# Mutations in a minibinder designed against a Streptoalloteichus ADP-ribose pyrophosphatase

The target is an ADP-ribose pyrophosphatase from Streptoalloteichus, and the sequence used here may represent a single domain of the protein.

Target sequence: MRRTAPVGARVAGPVVRPSGPAVVEYRNPWFRVRRQTYVDALGRHHDYHYVDKADSVLVVPRTEDGQYVMVGCERPTFPGHRGVEFPQGGVEDGETVEAAALRELAEETGWAGAAPRRLGVLQEAAGFANASAHVVAVTARRRAVRRGEEAFEAGLRPLLVSGEEIGALVSRGAVRDAATLAACFLLHVSAG

The site combines a helix near the target's C-terminus with neighbouring strands and loops, and it mixes charged side chains with nonpolar surface. The binder is a 63-residue minibinder that meets this site with two helices.

Starting binder sequence: MTRDERNRRRFMEEYYAYLRRTDERLARGEIDEEEYEDLLWGALDVANAYQVGYAARKRAAAR

In the starting design, binder helix 1 lies against the target helix at E164, E165, A168 and R172. Binder helix 2 also touches that helix, and extends to the target's loop residues R82 and R176 and its strand residues Q67, G83, V84, R157, L159 and L160.

Every structure and binding effect described here is predicted by computation, not measured. Each candidate is compared with the parent sequence, meaning the best design up to that point. Mutations always refer to binder residues.

## Y16->T

Y16->T, in helix 1, underperforms the parent sequence by a wide margin in silico. The tyrosine lies across target E164, E165 and A168 and forms a hydrogen bond with the backbone of E165. With threonine, the binder cannot be placed on the target with confidence. This short, beta-branched residue probably covers too little of the target helix, and it is also less suited to a helical backbone. Y16 is retained.

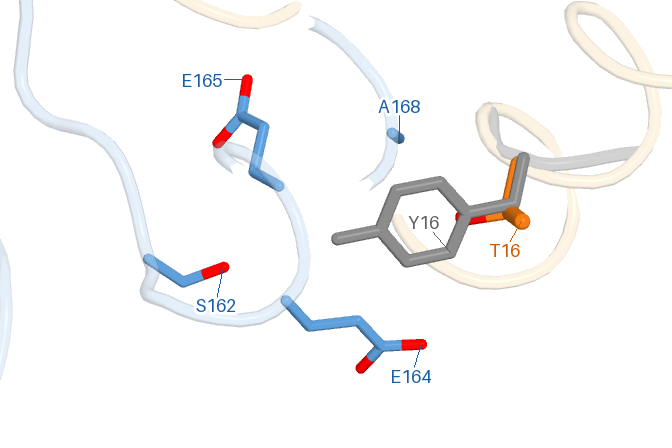
Y16->T overlaid on the parent's pose near target E164, E165 and A168, with the old side chain in gray, the new one in orange and target residues in blue. Only one of the repeated predictions is pictured each time, with dashes for its possible hydrogen bonds; the text counts only contacts that most of the models share.

## Y15->L

With Y15->L, one position earlier in helix 1, the candidate ranks far worse. Y15 rests against target E165 in the parent sequence, whereas the leucine variant has no reliable bound arrangement. Leucine is hydrophobic but lacks the flat ring and hydroxyl of tyrosine, which may make it a poorer neighbour for a glutamate. The mutation is discarded.

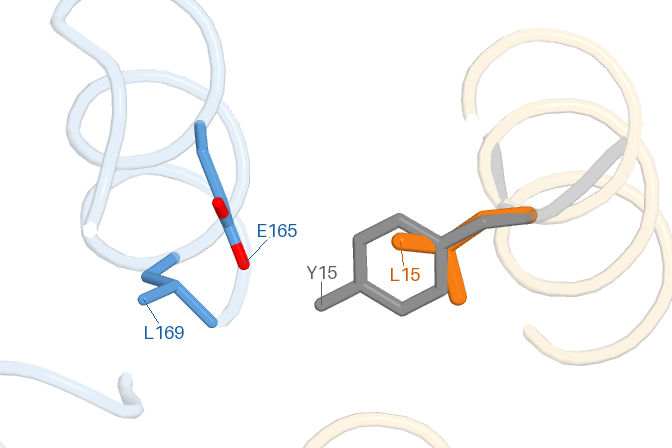
Y15->L superimposed on the parent's pose, with target E165 and L169.

## Q51->I

The helix 2 mutation Q51->I ranks much worse than the parent sequence. The glutamine makes hydrogen bonds to target Q67, E165 and the backbone of L160, linking the strands of the site to its helix. After the change, the predicted placement is uncertain. An isoleucine side chain can neither donate nor accept hydrogen bonds, so it would probably leave these polar groups covered but unsatisfied. The parent sequence stands.

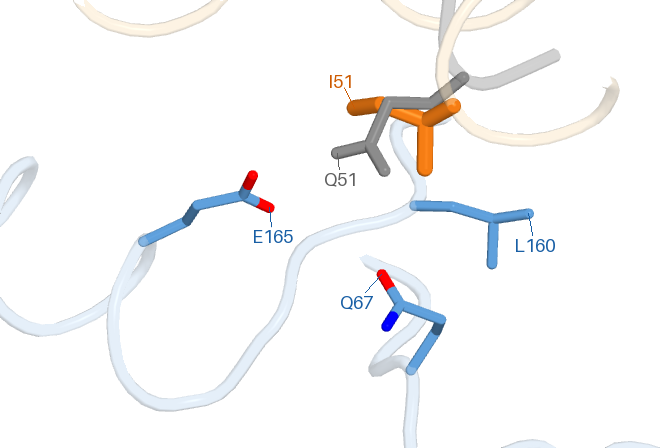
Q51->I beside target Q67, L160 and E165.

## Q51->L

Q51->L also underperforms heavily in silico. The hydrogen bonds of the glutamine to target Q67, L160 and E165 again give way to a complex that cannot be modelled reliably. Leucine fits helices well and is not beta-branched, so the likely problem it shares with isoleucine is the missing polar group. It is not carried forward.

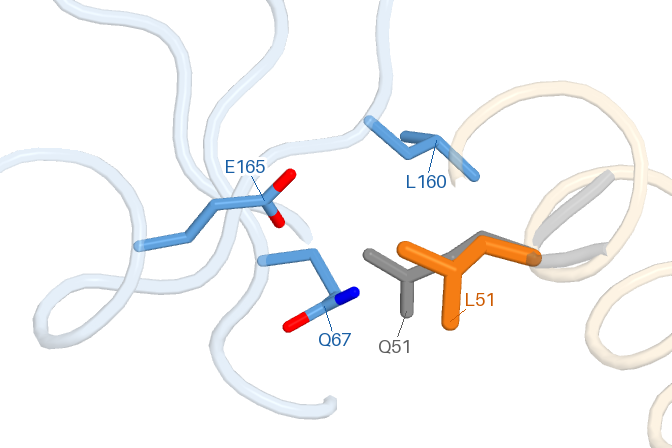
Q51->L laid onto the parent's pose among target Q67, L160 and E165.

## L40->I

The candidate carrying L40->I, in helix 2, ranks far below the parent sequence. L40 sits against target R172, an arginine that also touches binder L19 and pairs with binder D23. The isoleucine variant yields no dependable pose. Because the two residues are isomers, the result suggests a need for a particular shape: branching closer to the backbone may spoil the fit against R172 or strain the binder's helix. L40 stays.

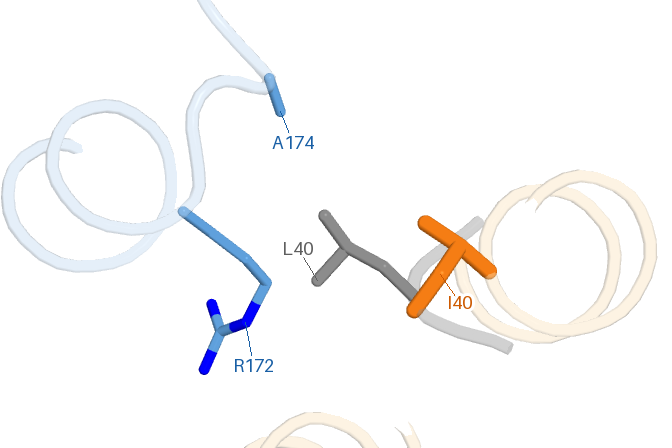
L40->I next to target R172 and A174.

## W41->F

W41->F, at the next position in helix 2, outperforms the parent sequence in silico. Tryptophan contacts target R82, G83 and V84. Phenylalanine keeps R82 and G83 but exchanges V84 for A174, and elsewhere binder D23 gains a close contact with target R172.

A glycine such as G83 leaves backbone exposed, offering a surface on which a flat ring can lie. The smaller ring may settle there more easily, allowing the binder to sit closer to the region around R172 and A174. This candidate becomes the parent sequence.

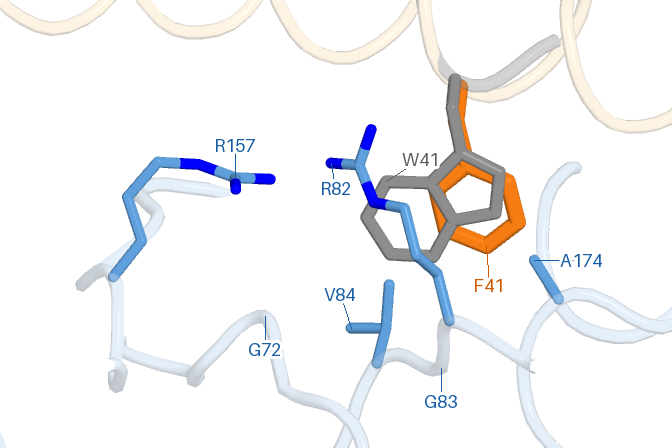
W41->F with target R82, G83, V84, R157 and A174.

## D32->T

D32->T, in the loop between the binder's helices, ranks about level with the parent sequence. Neither aspartate nor threonine makes a persistent contact with the target. Both are small polar residues suited to a loop, and the charge at this position appears to matter little. With no gain, D32 is kept.

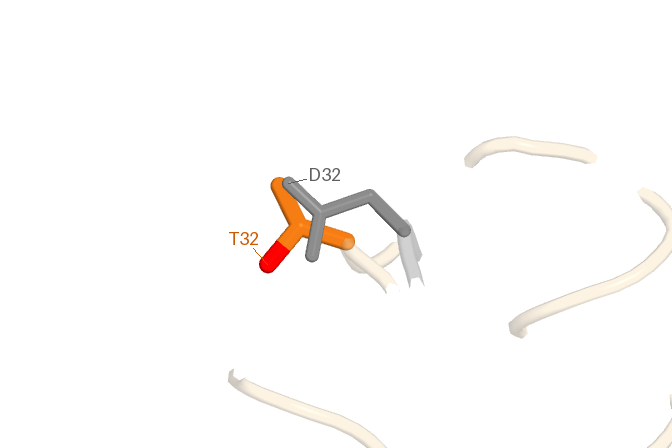
D32->T, with no target residue near enough to be shown.

## Y16->F

With Y16->F, the candidate ranks better than the parent sequence. Phenylalanine preserves the contacts of helix 1 with target E164, E165 and A168, but gives up the hydrogen bond to the E165 backbone. On helix 2, the salt bridge to target R82 passes from binder D45 to binder D38.

Taken with the threonine result, this suggests that position 16 needs the broad ring and can do without the hydroxyl. The contacts do not establish whether the gain comes from a more nonpolar ring or from the rearranged salt bridge. F16 joins F41 in the parent sequence.

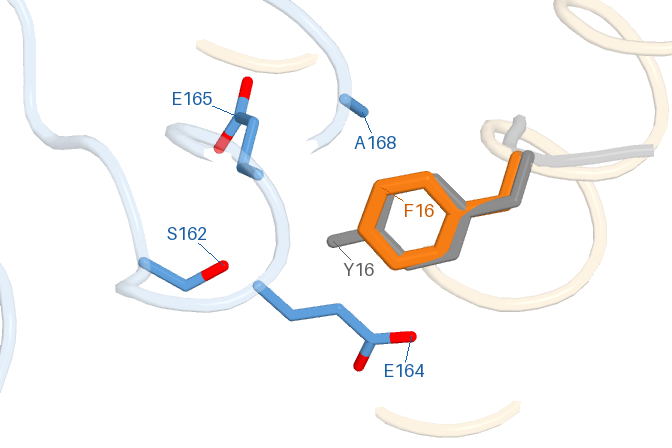
Y16->F against target S162, E164, E165 and A168.

## L19->H

L19->H, in helix 1, falls far behind the parent sequence in silico. The leucine leans on target R172, and with histidine the binder's position becomes uncertain. Although arginine has a charged tip, its hydrocarbon stem can serve as a nonpolar packing surface. A rigid, polar imidazole probably fits that surface less well than leucine does. L19 is retained.

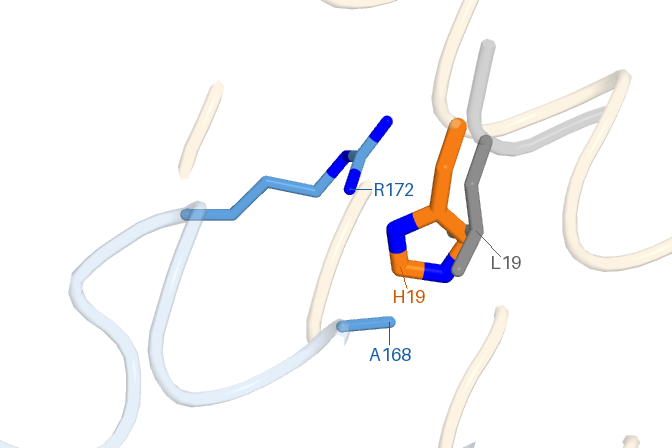
L19->H near target A168 and R172.

## L40->V

For L40->V, the ranking is much worse. The leucine's contact with target R172 is replaced by no trustworthy pose. Valine shares the beta-branching of isoleucine and is smaller, so it may both fit the helix poorly and fall short of the arginine. The parent sequence is unchanged.

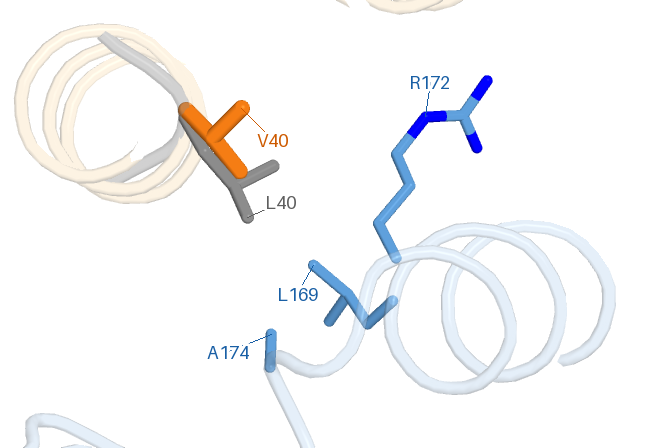
L40->V overlaid on the parent's pose, with target L169, R172 and A174.

## Y15->L with F16 and F41

Y15->L, now made in the parent sequence containing both phenylalanines, again underperforms severely in silico. Here Y15 both touches target E165 and hydrogen-bonds to it, and the leucine variant once more lacks a credible placement. The same outcome in two backgrounds suggests that aliphatic bulk cannot stand in for tyrosine, although it does not separate the role of the ring from that of the hydroxyl. Y15 stays.

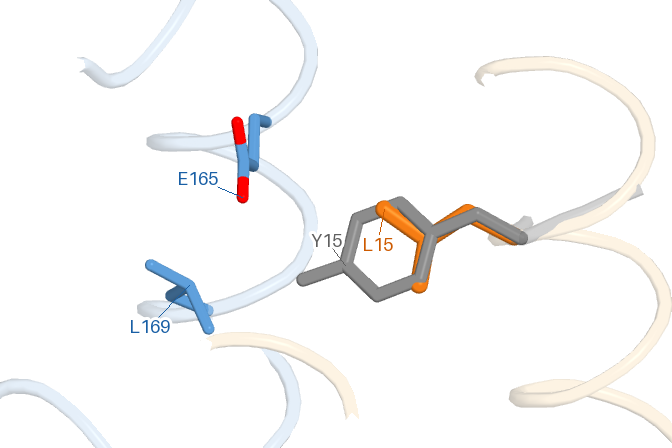
Y15->L placed on the current parent's pose beside target E165 and L169.

## R8->Q

R8->Q, early in helix 1, ranks far worse than the parent sequence. In this background R8 makes a hydrogen bond to target Q67, while the glutamine variant cannot be positioned with confidence. Glutamine can form hydrogen bonds too, but it is shorter and uncharged. Lost reach or lost positive charge may be responsible, though this contact alone hardly explains so large an effect. The mutation is dropped.

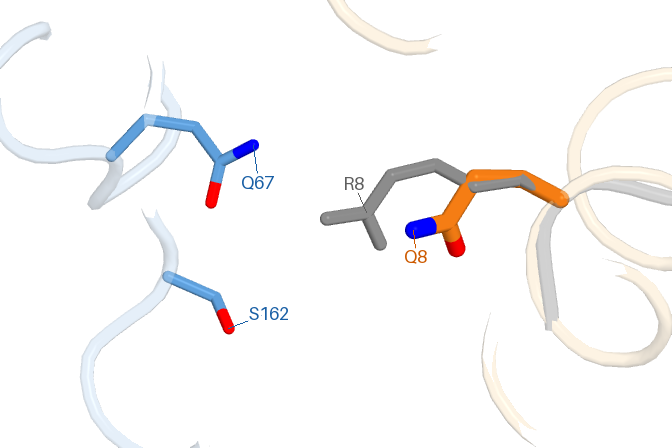
R8->Q superimposed on the parent's pose near target Q67 and S162.

## L40->R

The L40->R candidate underperforms by a large margin in silico. Leucine's packing against target R172 again gives way to an unreliable complex. Arginine favors helices, but here it would bring a long, positively charged side chain next to another. Together, the isoleucine, valine and arginine results point to a space that suits both the shape and the nonpolar character of leucine, which is kept.

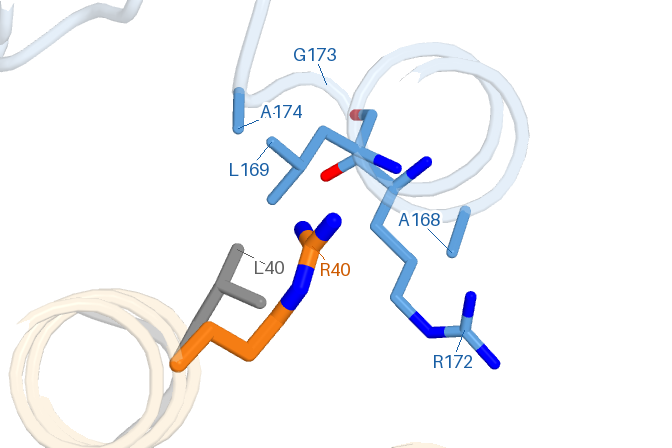
L40->R laid onto the parent's pose, with target A168, L169, R172, G173 and A174.

## A55->S

A55->S, toward the end of helix 2, ranks better than the parent sequence. Alanine only grazes target L160, and serine lies lightly against both L160 and the loop residue D65. A small hydroxyl-bearing side chain plausibly suits an interface edge next to an aspartate. No steady hydrogen bond appears at this stage, however, so the contacts explain the gain only in part. S55 enters the parent sequence.

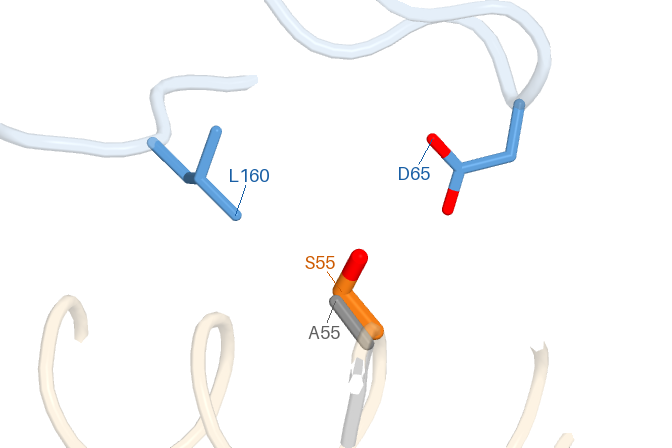
A55->S beside target D65 and L160.

## Q51->N

Q51->N outperforms the parent sequence in silico. In this background, the glutamine's hydrogen bonding is limited to target E165. Asparagine keeps that bond, adds one to the backbone of L160, and fits against Q67 and L160, while its own backbone hydrogen-bonds to Q67. Nearby, binder V52 comes into contact with L160, and binder S55 now forms a hydrogen bond with D65. On helix 1, Y15 loses both its packing and its hydrogen bond with E165.

Asparagine retains the amide that isoleucine and leucine lack, on a side chain one carbon shorter than glutamine. This probably lets helix 2 approach the target's strands more closely while still satisfying their polar groups. The mutation is kept.

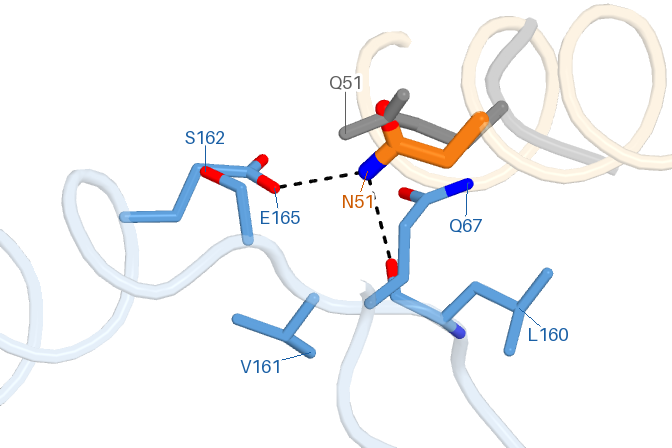
Q51->N among target Q67, L160, V161, S162 and E165.

## Y16->F/W41->F/Q51->N/A55->S

The best design overall carries these four mutations. It ranks far better than the starting design, and its interface is predicted with confidence.

Final binder sequence: MTRDERNRRRFMEEYFAYLRRTDERLARGEIDEEEYEDLLFGALDVANAYNVGYSARKRAAAR

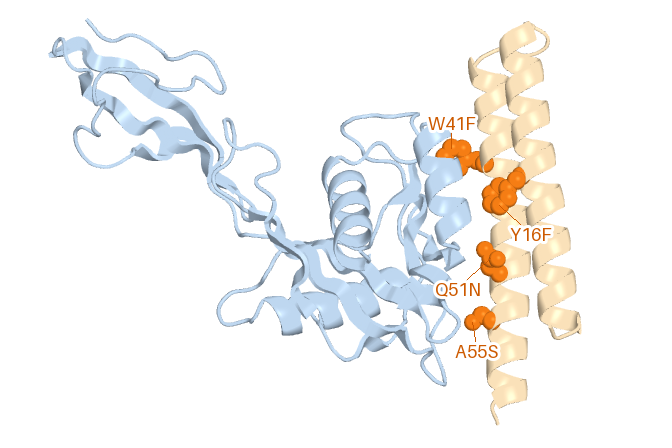
The final complex, with the target in pale blue, the binder in pale orange and side chains that differ from the start as orange spheres.

## What the predictions favor at this site

Along the target helix, the predictions favor nonpolar side chains of specific shape. Binder position 16 calls for an aromatic ring over E164, E165 and A168, with phenylalanine preferred to tyrosine and threonine strongly disfavored. Leucines at 19 and 40 flank target R172; histidine at 19 and isoleucine, valine or arginine at 40 are to be avoided. Binder M12 and L44 extend this surface to target E165 and L169, and phenylalanine is favored over tryptophan at 41, against R82, G83 and A174.

At the target's strands, short polar residues are favored. Position 51 needs an amide among Q67, L160 and E165, preferably asparagine, and tolerates neither leucine nor isoleucine. Serine at 55 pairs with target D65, while binder N48 and V52 engage the stretch formed by L159 and L160.

Acidic binder residues meet the target's arginines in the final model: D23 with R172, E37 with R82 and R176, D38 with R82, and D45 with R157. None of these acidic positions is mutated here, so their individual value is unknown, as is the effect of binder R59 lying against the like-charged target R142. Y15 and R8 make no steady target contact in the final model, yet replacing them with leucine and glutamine, respectively, is strongly disfavored in earlier backgrounds, so the predictions support keeping both.